# Reading a nanobody interface, variant by variant

Our target is a bacterial multi-ubiquitin domain-containing protein, possibly just one domain of it, and our binder is a 117-residue nanobody. Every structure and binding effect here is a computed estimate, untested by experiment.

Target sequence: MKQHNDDKCKPNQNVKVLLNGDKVKIKSGTYIVSDLKASLGTPSDYELEIVKDGELIPLSDNDEITICGKEVFISHVKCGGSS

Starting nanobody: EVQLVESGGGLVQTGGSLRLSCTASGSLSSFIYMGWYRQVPGTQYELVAGITIRGGTSHEDSVKGRFTISRDNAKNTLYLQMNSLKPEDTGMYYCAGYLRVSKEFSWGQGTQVTVSS

Predicted structure:
Amino acid sequence: MKQHNDDKCKPNQNVKVLLNGDKVKIKSGTYIVSDLKASLGTPSDYELEIVKDGELIPLSDNDEITICGKEVFISHVKCGGSS
Amino acid sequence: EVQLVESGGGLVQTGGSLRLSCTASGSLSSFIYMGWYRQVPGTQYELVAGITIRGGTSHEDSVKGRFTISRDNAKNTLYLQMNSLKPEDTGMYYCAGYLRVSKEFSWGQGTQVTVSS
Repeated sequence: MKQHNDDKCKPNQNVKVLLNGDKVKIKSGTYIVSDLKASLGTPSDYELEIVKDGELIPLSDNDEITICGKEVFISHVKCGGSS
Repeated sequence: EVQLVESGGGLVQTGGSLRLSCTASGSLSSFIYMGWYRQVPGTQYELVAGITIRGGTSHEDSVKGRFTISRDNAKNTLYLQMNSLKPEDTGMYYCAGYLRVSKEFSWGQGTQVTVSS
């Protein structure tokens, strides 16, 4: 079951978010994070993080996230190695 | 409020090097992300390189291997080491960072970098 963050968030609207401080236009709605990376234009092998309450929160490729506009994303090279 | 002041710009020949500095009026730990951005007049800003509070970095493809972002927390200063400069690197360079508390980007005034052929 998907969970909406805000019932005011109409899907499939042109919205703006930030990626590393740059404005990016995307459609509102719910994304699998791997698809969100493609829509934002960041490499699939970068870590994508969202800013919530002044903190960076990593997003896993298989997670879902709902985009309503004005979100702040940070992407950067992943650390070497994985567990 | 944390202010950012850039320095280190100037005129340099192709192949030369410059190091830009961005001094914050407070602790760099106030920023969860900082970066260097550049603009040629009449164009939009573009990110050149960025660094997170945890040290994760990104560089634009055109500067990878030539530019290195770093920081010195004791001096509250962000650096951009620019090597092998090209005329295409000419522009106004801005330091910016995302402030944890105010939840917005803060921008410096910019420093001009001009690379002659």

Residues are numbered sequentially along each chain, without an antibody numbering scheme.

The starting design uses all three binding loops, the CDRs, plus some framework. In CDR1, Ile32 rests on the target's Val51, Gly54 and Leu56, and Tyr33 on its Asn20 and Ile74. In CDR2, Thr52 meets the target's Leu56 and His76, while Thr57 pairs backbones with its Val77.

From CDR3, Tyr98 covers the target's Val51 and Val72, Phe105 covers its Leu18 and Gly21, and Arg100 and Lys103 form salt bridges with its Glu55 and Asp53, respectively. Framework residues Tyr37 and Leu47 sit against the target's Asn20 loop.

All mutations are in the nanobody. Each variant is built on, and compared with, the best design so far, which we call the template.

## 1. Thr57Gln, His59Trp and Phe105Tyr

Q: Are Thr57Gln, His59Trp and Phe105Tyr together predicted to compromise binding?

A: No, the prediction improves, and this variant becomes the template. In CDR2, Gln57 keeps the backbone hydrogen bond to the target's Val77, and Trp59 only grazes its Tyr46, as histidine did. In CDR3, Tyr105 still covers the target's Leu18 and Gly21 and adds a hydrogen bond to the Gly21 backbone. With three simultaneous changes, none can claim the credit.

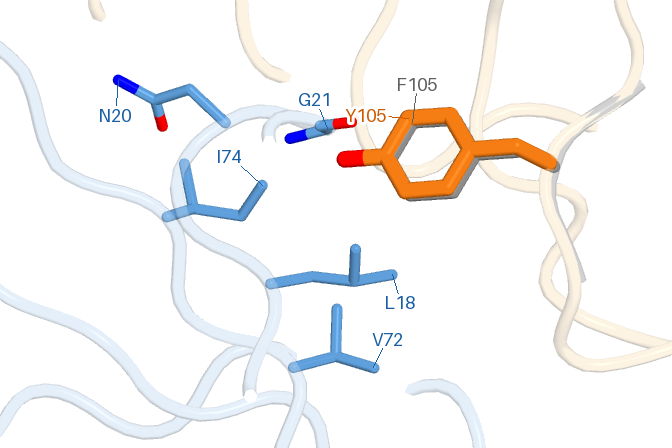
Phe105Tyr near the target's Leu18, Asn20 and Gly21, with the old side chain gray, the new one orange and target residues blue. Here and below, any dashes link polar atoms that lie close in one sampled model; the text goes by what most predictions agree on, which may be fewer bonds.

## 2. Tyr98Ala

Q: What verdict does Tyr98Ala get?

A: Unfavorable: predicted binding goes down, so Tyr98 stays. Its CDR3 ring lies on the target's Val51 and Val72, two hydrophobic strand residues, whereas alanine makes no lasting contact. The binder's Lys103 moves onto those valines, and its Ile32 loses touch with the target's Gly54. A flexible lysine is probably a poor substitute for the ring.

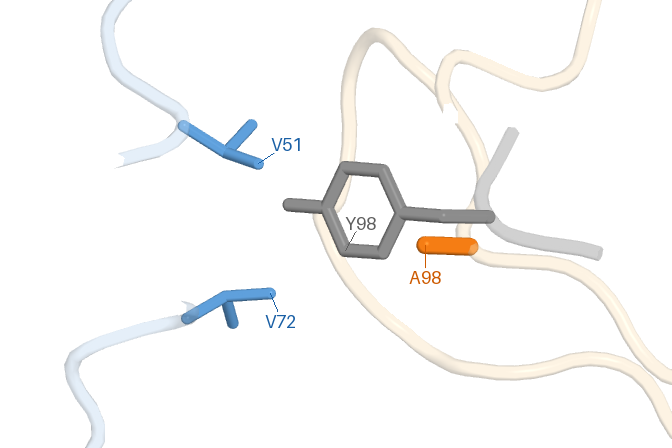
Tyr98Ala beside the target's Val51 and Val72.

## 3. Ser58Ile

Q: Is the Ser58Ile variant expected to gain or lose affinity?

A: It loses a great deal of predicted affinity and is dropped. In the template, Ser58 of CDR2 hydrogen-bonds to the backbone of the target's Ser75. With isoleucine, the nanobody has no reliable placement. A branched, nonpolar side chain may fit badly where a small polar one approaches the strand closely.

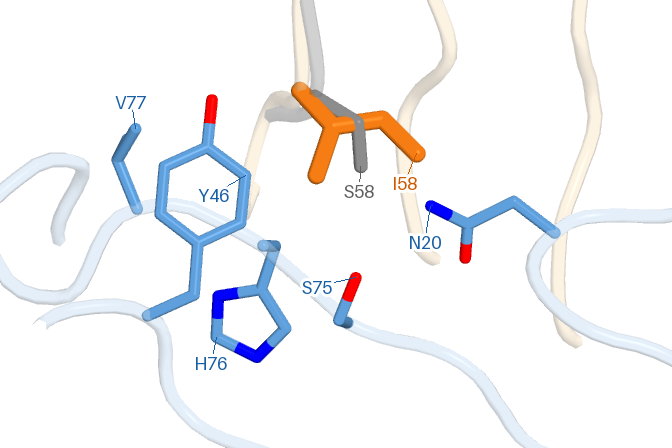
Ser58Ile, overlaid on the template's pose, near the target's Tyr46, Ser75 and His76.

## 4. Ser58Asn, Tyr98Phe and Arg100Tyr

Q: What's the modeled outcome of Ser58Asn, Tyr98Phe and Arg100Tyr?

A: A large reduction, so the template stands. The mutated residues normally supply the bond to the target's Ser75, the cover over its valines and, from Arg100 in CDR3, a contact with its Gly54. No trustworthy pose emerges, so we cannot tell which mutation does the damage.

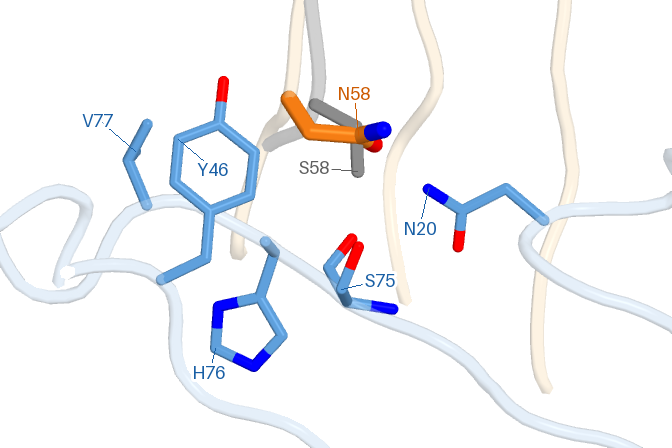
Ser58Asn, superimposed on the template's pose, with the target's Tyr46, Ser75 and His76.

## 5. Tyr105Phe

Q: Would Tyr105Phe leave predicted binding unaffected?

A: Yes, essentially, and the template keeps tyrosine. Restoring phenylalanine removes the hydrogen bond to the target's Gly21 but preserves the packing on Leu18 and Gly21. The hydroxyl therefore seems to add little, and that bond alone is unlikely to explain the gain in variant 1.

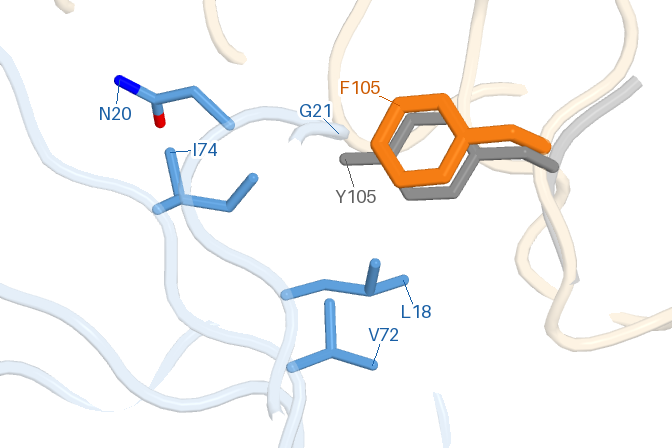
Tyr105Phe next to the target's Leu18, Asn20 and Gly21.

## 6. Tyr33Phe, Gly56Ser and Ser58Asp

Q: Plainly, do Tyr33Phe, Gly56Ser and Ser58Asp help or harm predicted binding?

A: They harm it badly and are discarded. Tyr33, which rests on the target's Asn20 and Ile74, loses its hydroxyl. Gly56, a CDR2 residue just brushing the target's His76, gains a side chain, and position 58 gains a negative charge beside the target's backbone. The modeled pose is too uncertain to separate these effects.

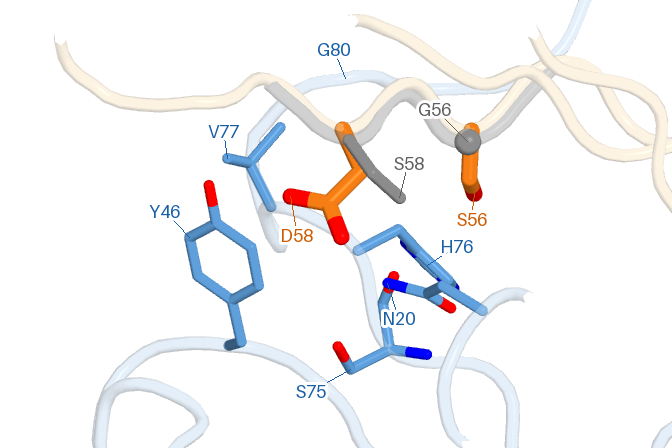
Ser58Asp and Gly56Ser, placed on the template's pose, near the target's Ser75, His76 and Val77.

## 7. Tyr33Asn

Q: Does Tyr33Asn compromise predicted binding relative to the template?

A: Yes, severely, so Tyr33 remains. This CDR1 ring spans the target's Asn20, in a loop, and Ile74, in a strand. With asparagine, no dependable binding arrangement appears. The short, polar side chain presumably cannot supply the same broad packing surface.

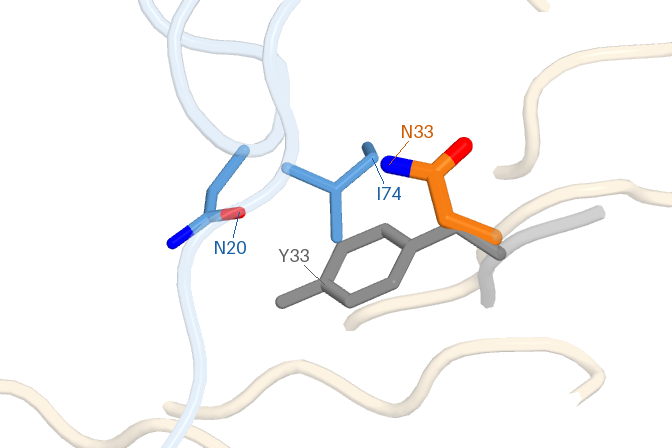
Tyr33Asn with the target's Asn20 and Ile74.

## 8. Tyr98Trp

Q: What is the verdict on Tyr98Trp?

A: Strongly unfavorable: predicted binding falls sharply, and the mutation is left behind. Tryptophan touches the target's Val51 and Val72 just as tyrosine does, so the contacts don't explain the loss. Since alanine also does worse, this site may need a particular ring size and shape.

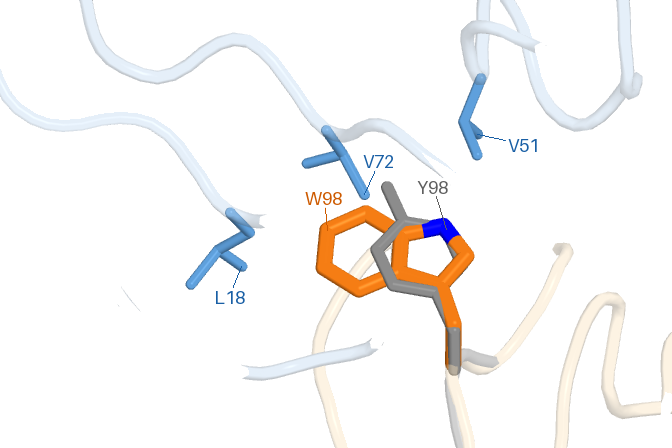
Tyr98Trp beside the target's Leu18, Val51 and Val72.

## 9. Tyr33Leu

Q: Does Tyr33Leu gain or lose affinity in the prediction?

A: It loses heavily, and the template is unchanged. Leucine could in principle suit the target's hydrophobic Ile74, yet the complex again lacks a credible pose. Taken with asparagine, this suggests that covering Asn20 and Ile74 depends on tyrosine's shape, and possibly its hydroxyl, beyond simple greasiness.

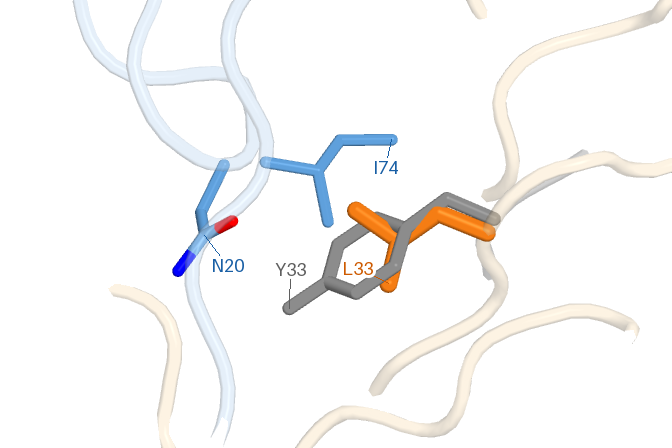
Tyr33Leu near the target's Asn20 and Ile74.

## 10. Arg100Met

Q: What's the computed outcome of Arg100Met?

A: No meaningful shift, so arginine stays. In the template, Arg100 leans on the target's Gly54 without a steady version of the starting salt bridge to Glu55. Methionine makes the same contact. A long, uncharged side chain apparently serves equally well here.

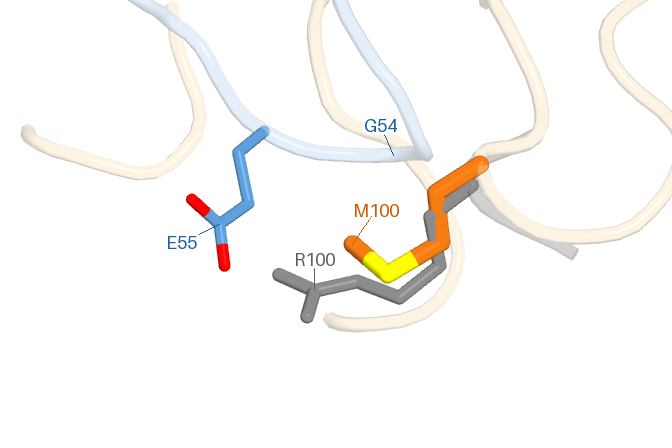
Arg100Met alongside the target's Gly54 and Glu55.

## 11. Gly56Leu, Ser58Asn and Arg100Gly

Q: Is it true that Gly56Leu, Ser58Asn and Arg100Gly would leave modeled binding unaffected?

A: No, it would drop steeply, and the variant is set aside. Leu56 gains packing on the target's His76 and Cys79. Asn58 keeps the bond to its Ser75 and adds contact with its Tyr46 and His76, while Gly100 hardly reaches its Gly54. Crowding in CDR2 or lost support in CDR3 could be responsible, but the added contacts do not rescue the design.

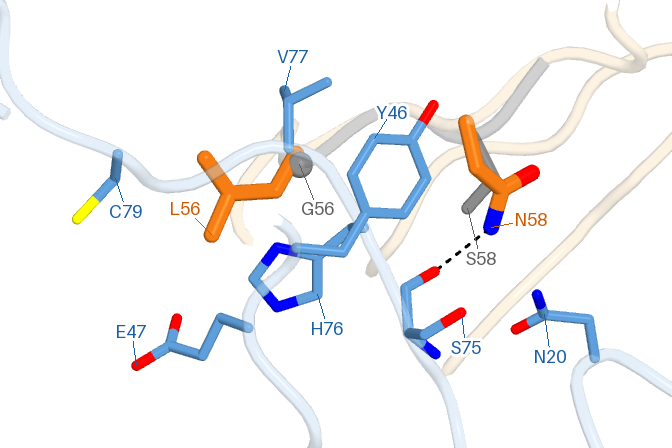
Ser58Asn and Gly56Leu among the target's Tyr46, Ser75, His76 and Cys79.

## 12. Ile32Leu

Q: Simply put, is Ile32Leu expected to help or harm binding?

A: It helps in the prediction, and this variant becomes the template. Going in, Ile32 of CDR1 touches the target's Gly54 and Leu56. Leucine keeps those contacts and also reaches Val51 and Glu55. It is the same size but branches farther from the backbone, which probably lets it settle better against this loop and its flanking strands.

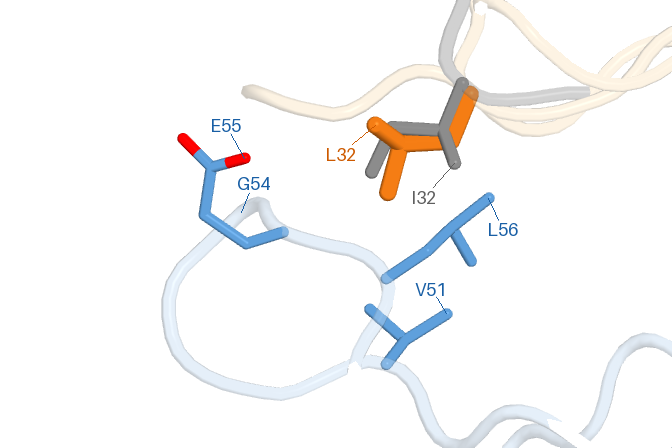
Ile32Leu against the target's Val51, Gly54, Glu55 and Leu56.

## 13. Tyr98Ile

Q: Is Tyr98Ile predicted to compromise binding?

A: Yes, predicted binding weakens, so tyrosine is retained. Isoleucine touches the target's Ile74 instead of its Val51 and Val72, and the binder's Lys103 again fills in over the valines. As with alanine, a shorter side chain seems unable to cover that patch.

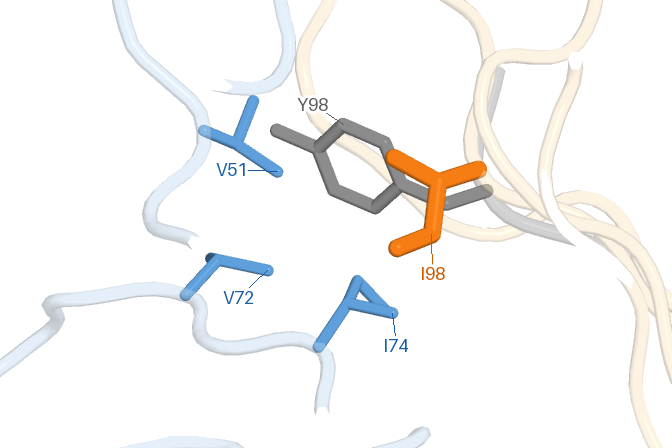
Tyr98Ile with the target's Val51, Val72 and Ile74.

## 14. Tyr33Arg, Gly56Arg and Ser58Phe

Q: What verdict do Tyr33Arg, Gly56Arg and Ser58Phe receive?

A: Very unfavorable: predicted binding plunges, and none is kept. A charged chain replaces the ring on the target's Asn20 and Ile74, and bulky residues replace the small ones beside its Ser75 and His76. The pose becomes unreliable. That fits the earlier losses at positions 33 and 58, without singling out a cause.

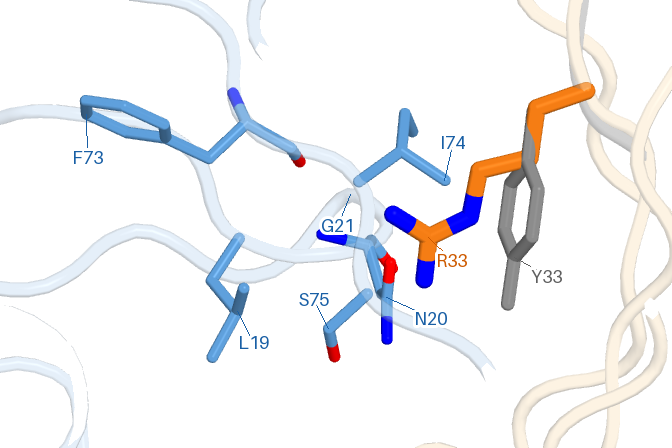
Tyr33Arg, laid over the template's pose, near the target's Asn20, Gly21 and Ile74.

## 15. Tyr33Phe, Thr52Arg and Tyr105Trp

Q: Does combining Tyr33Phe, Thr52Arg and Tyr105Trp gain or lose predicted affinity?

A: It loses substantially, so the template holds. Besides removing the Tyr33 hydroxyl, this puts a long, charged residue where CDR2's compact Thr52 meets the target's Leu56 and His76, and enlarges the ring over its Leu18 and Gly21. No convincing pose results. Both variants carrying Phe33 fare poorly, but neither tests it alone.

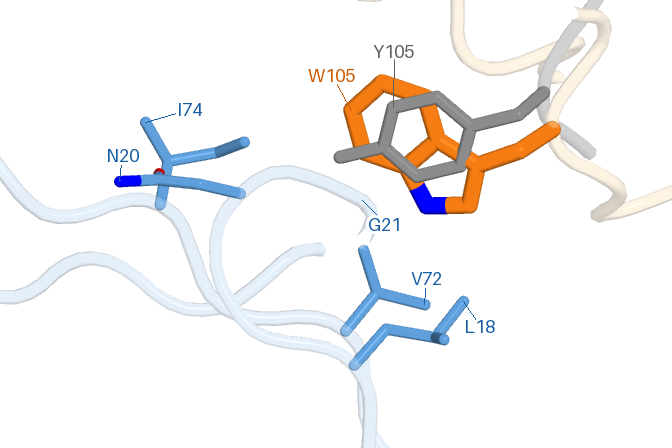
Tyr105Trp by the target's Leu18, Asn20 and Gly21.

## 16. Leu32Tyr, Ser58His and Arg100Ser

Q: What's the predicted outcome of Leu32Tyr, Ser58His and Arg100Ser?

A: A major reduction, and we keep the template. Rings replace the leucine on the target's Val51 and Leu56 and the serine bonded to its Ser75, while the side chain on its Gly54 from position 100 shrinks. Poor fit is plausible, but without a well-defined pose the blame cannot be assigned.

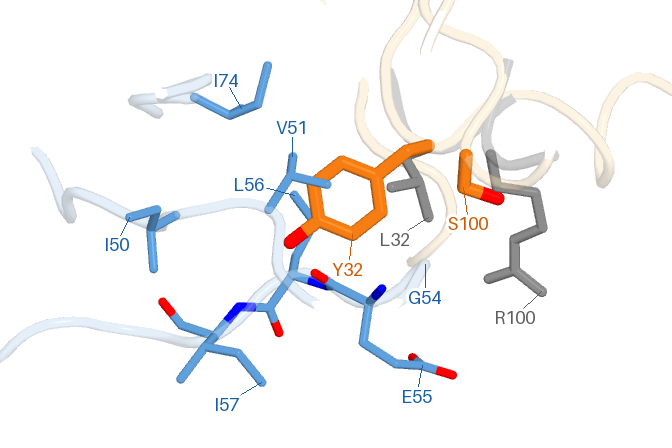
Leu32Tyr and Arg100Ser, mapped onto the template's pose, near the target's Val51, Gly54, Glu55 and Leu56.

## 17. Leu32Ile, Gly56Ser and Gln57Thr

Q: Would Leu32Ile, Gly56Ser and Gln57Thr leave predicted binding where it is?

A: No, it would fall a long way, so the template stays. Ile32 gives up the target's Val51 and Glu55, Ser56 presses on its His76, and Thr57 preserves the backbone bond to its Val77. Undoing the gain from variant 12 probably contributes, but the shares of Ser56 and Thr57 are unknown.

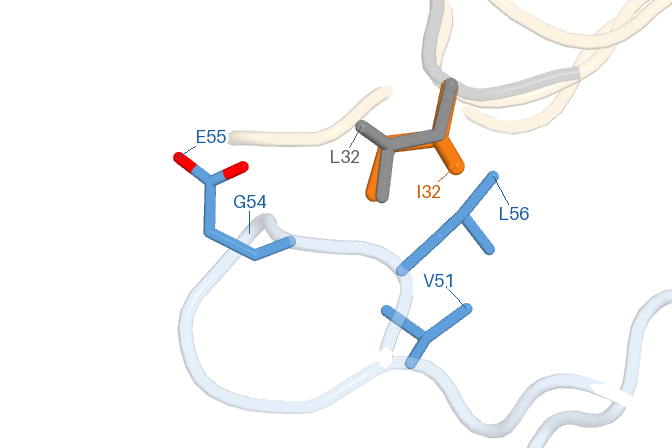
Leu32Ile beside the target's Val51, Gly54, Glu55 and Leu56.

## What this target wants

The best design is variant 12, which carries Ile32Leu, Thr57Gln, His59Trp and Phe105Tyr. It is predicted to bind far better than the start, with moderate confidence in the modeled interface.

Final nanobody: EVQLVESGGGLVQTGGSLRLSCTASGSLSSFLYMGWYRQVPGTQYELVAGITIRGGQSWEDSVKGRFTISRDNAKNTLYLQMNSLKPEDTGMYYCAGYLRVSKEYSWGQGTQVTVSS

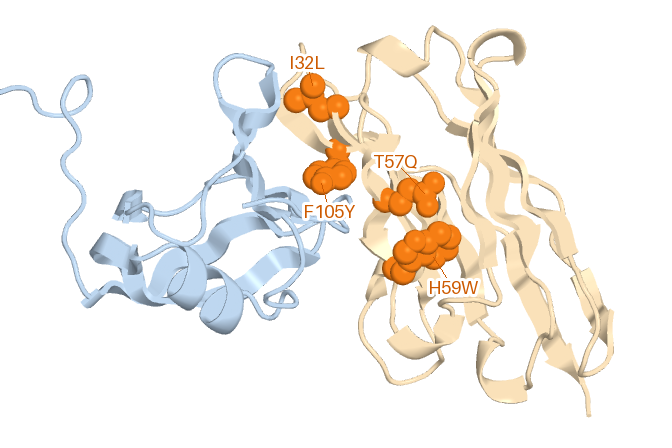
The final complex, with the target pale blue, the nanobody pale orange and side chains that differ from the start as orange spheres.

The predictions favor well-fitted cover for the target's hydrophobic strand residues: the binder's Leu32 over Val51 and Leu56, Tyr33 over Ile74 and neighboring Asn20, and Tyr98 over Val51 and Val72. Either tyrosine or phenylalanine suits position 105, and either arginine or methionine suits position 100.

In CDR2, they favor a small, polar Ser58 bonded to the target's Ser75 backbone, next to Gln57 pairing backbones with Val77. Gly56 and Thr52 are safest left alone, though they are only changed alongside other residues. The binder's Tyr37 and Leu47 on the target's Asn20 loop, and its Arg54 salt bridge to Glu49, also contribute contacts but are never varied.

The predictions argue against replacing Tyr33, putting alanine, isoleucine or tryptophan at position 98, or enlarging Ser58. Extra bulk and extra contacts do not reliably help on this surface, and the clearest single predicted gain comes from reshaping a side chain without making it bigger.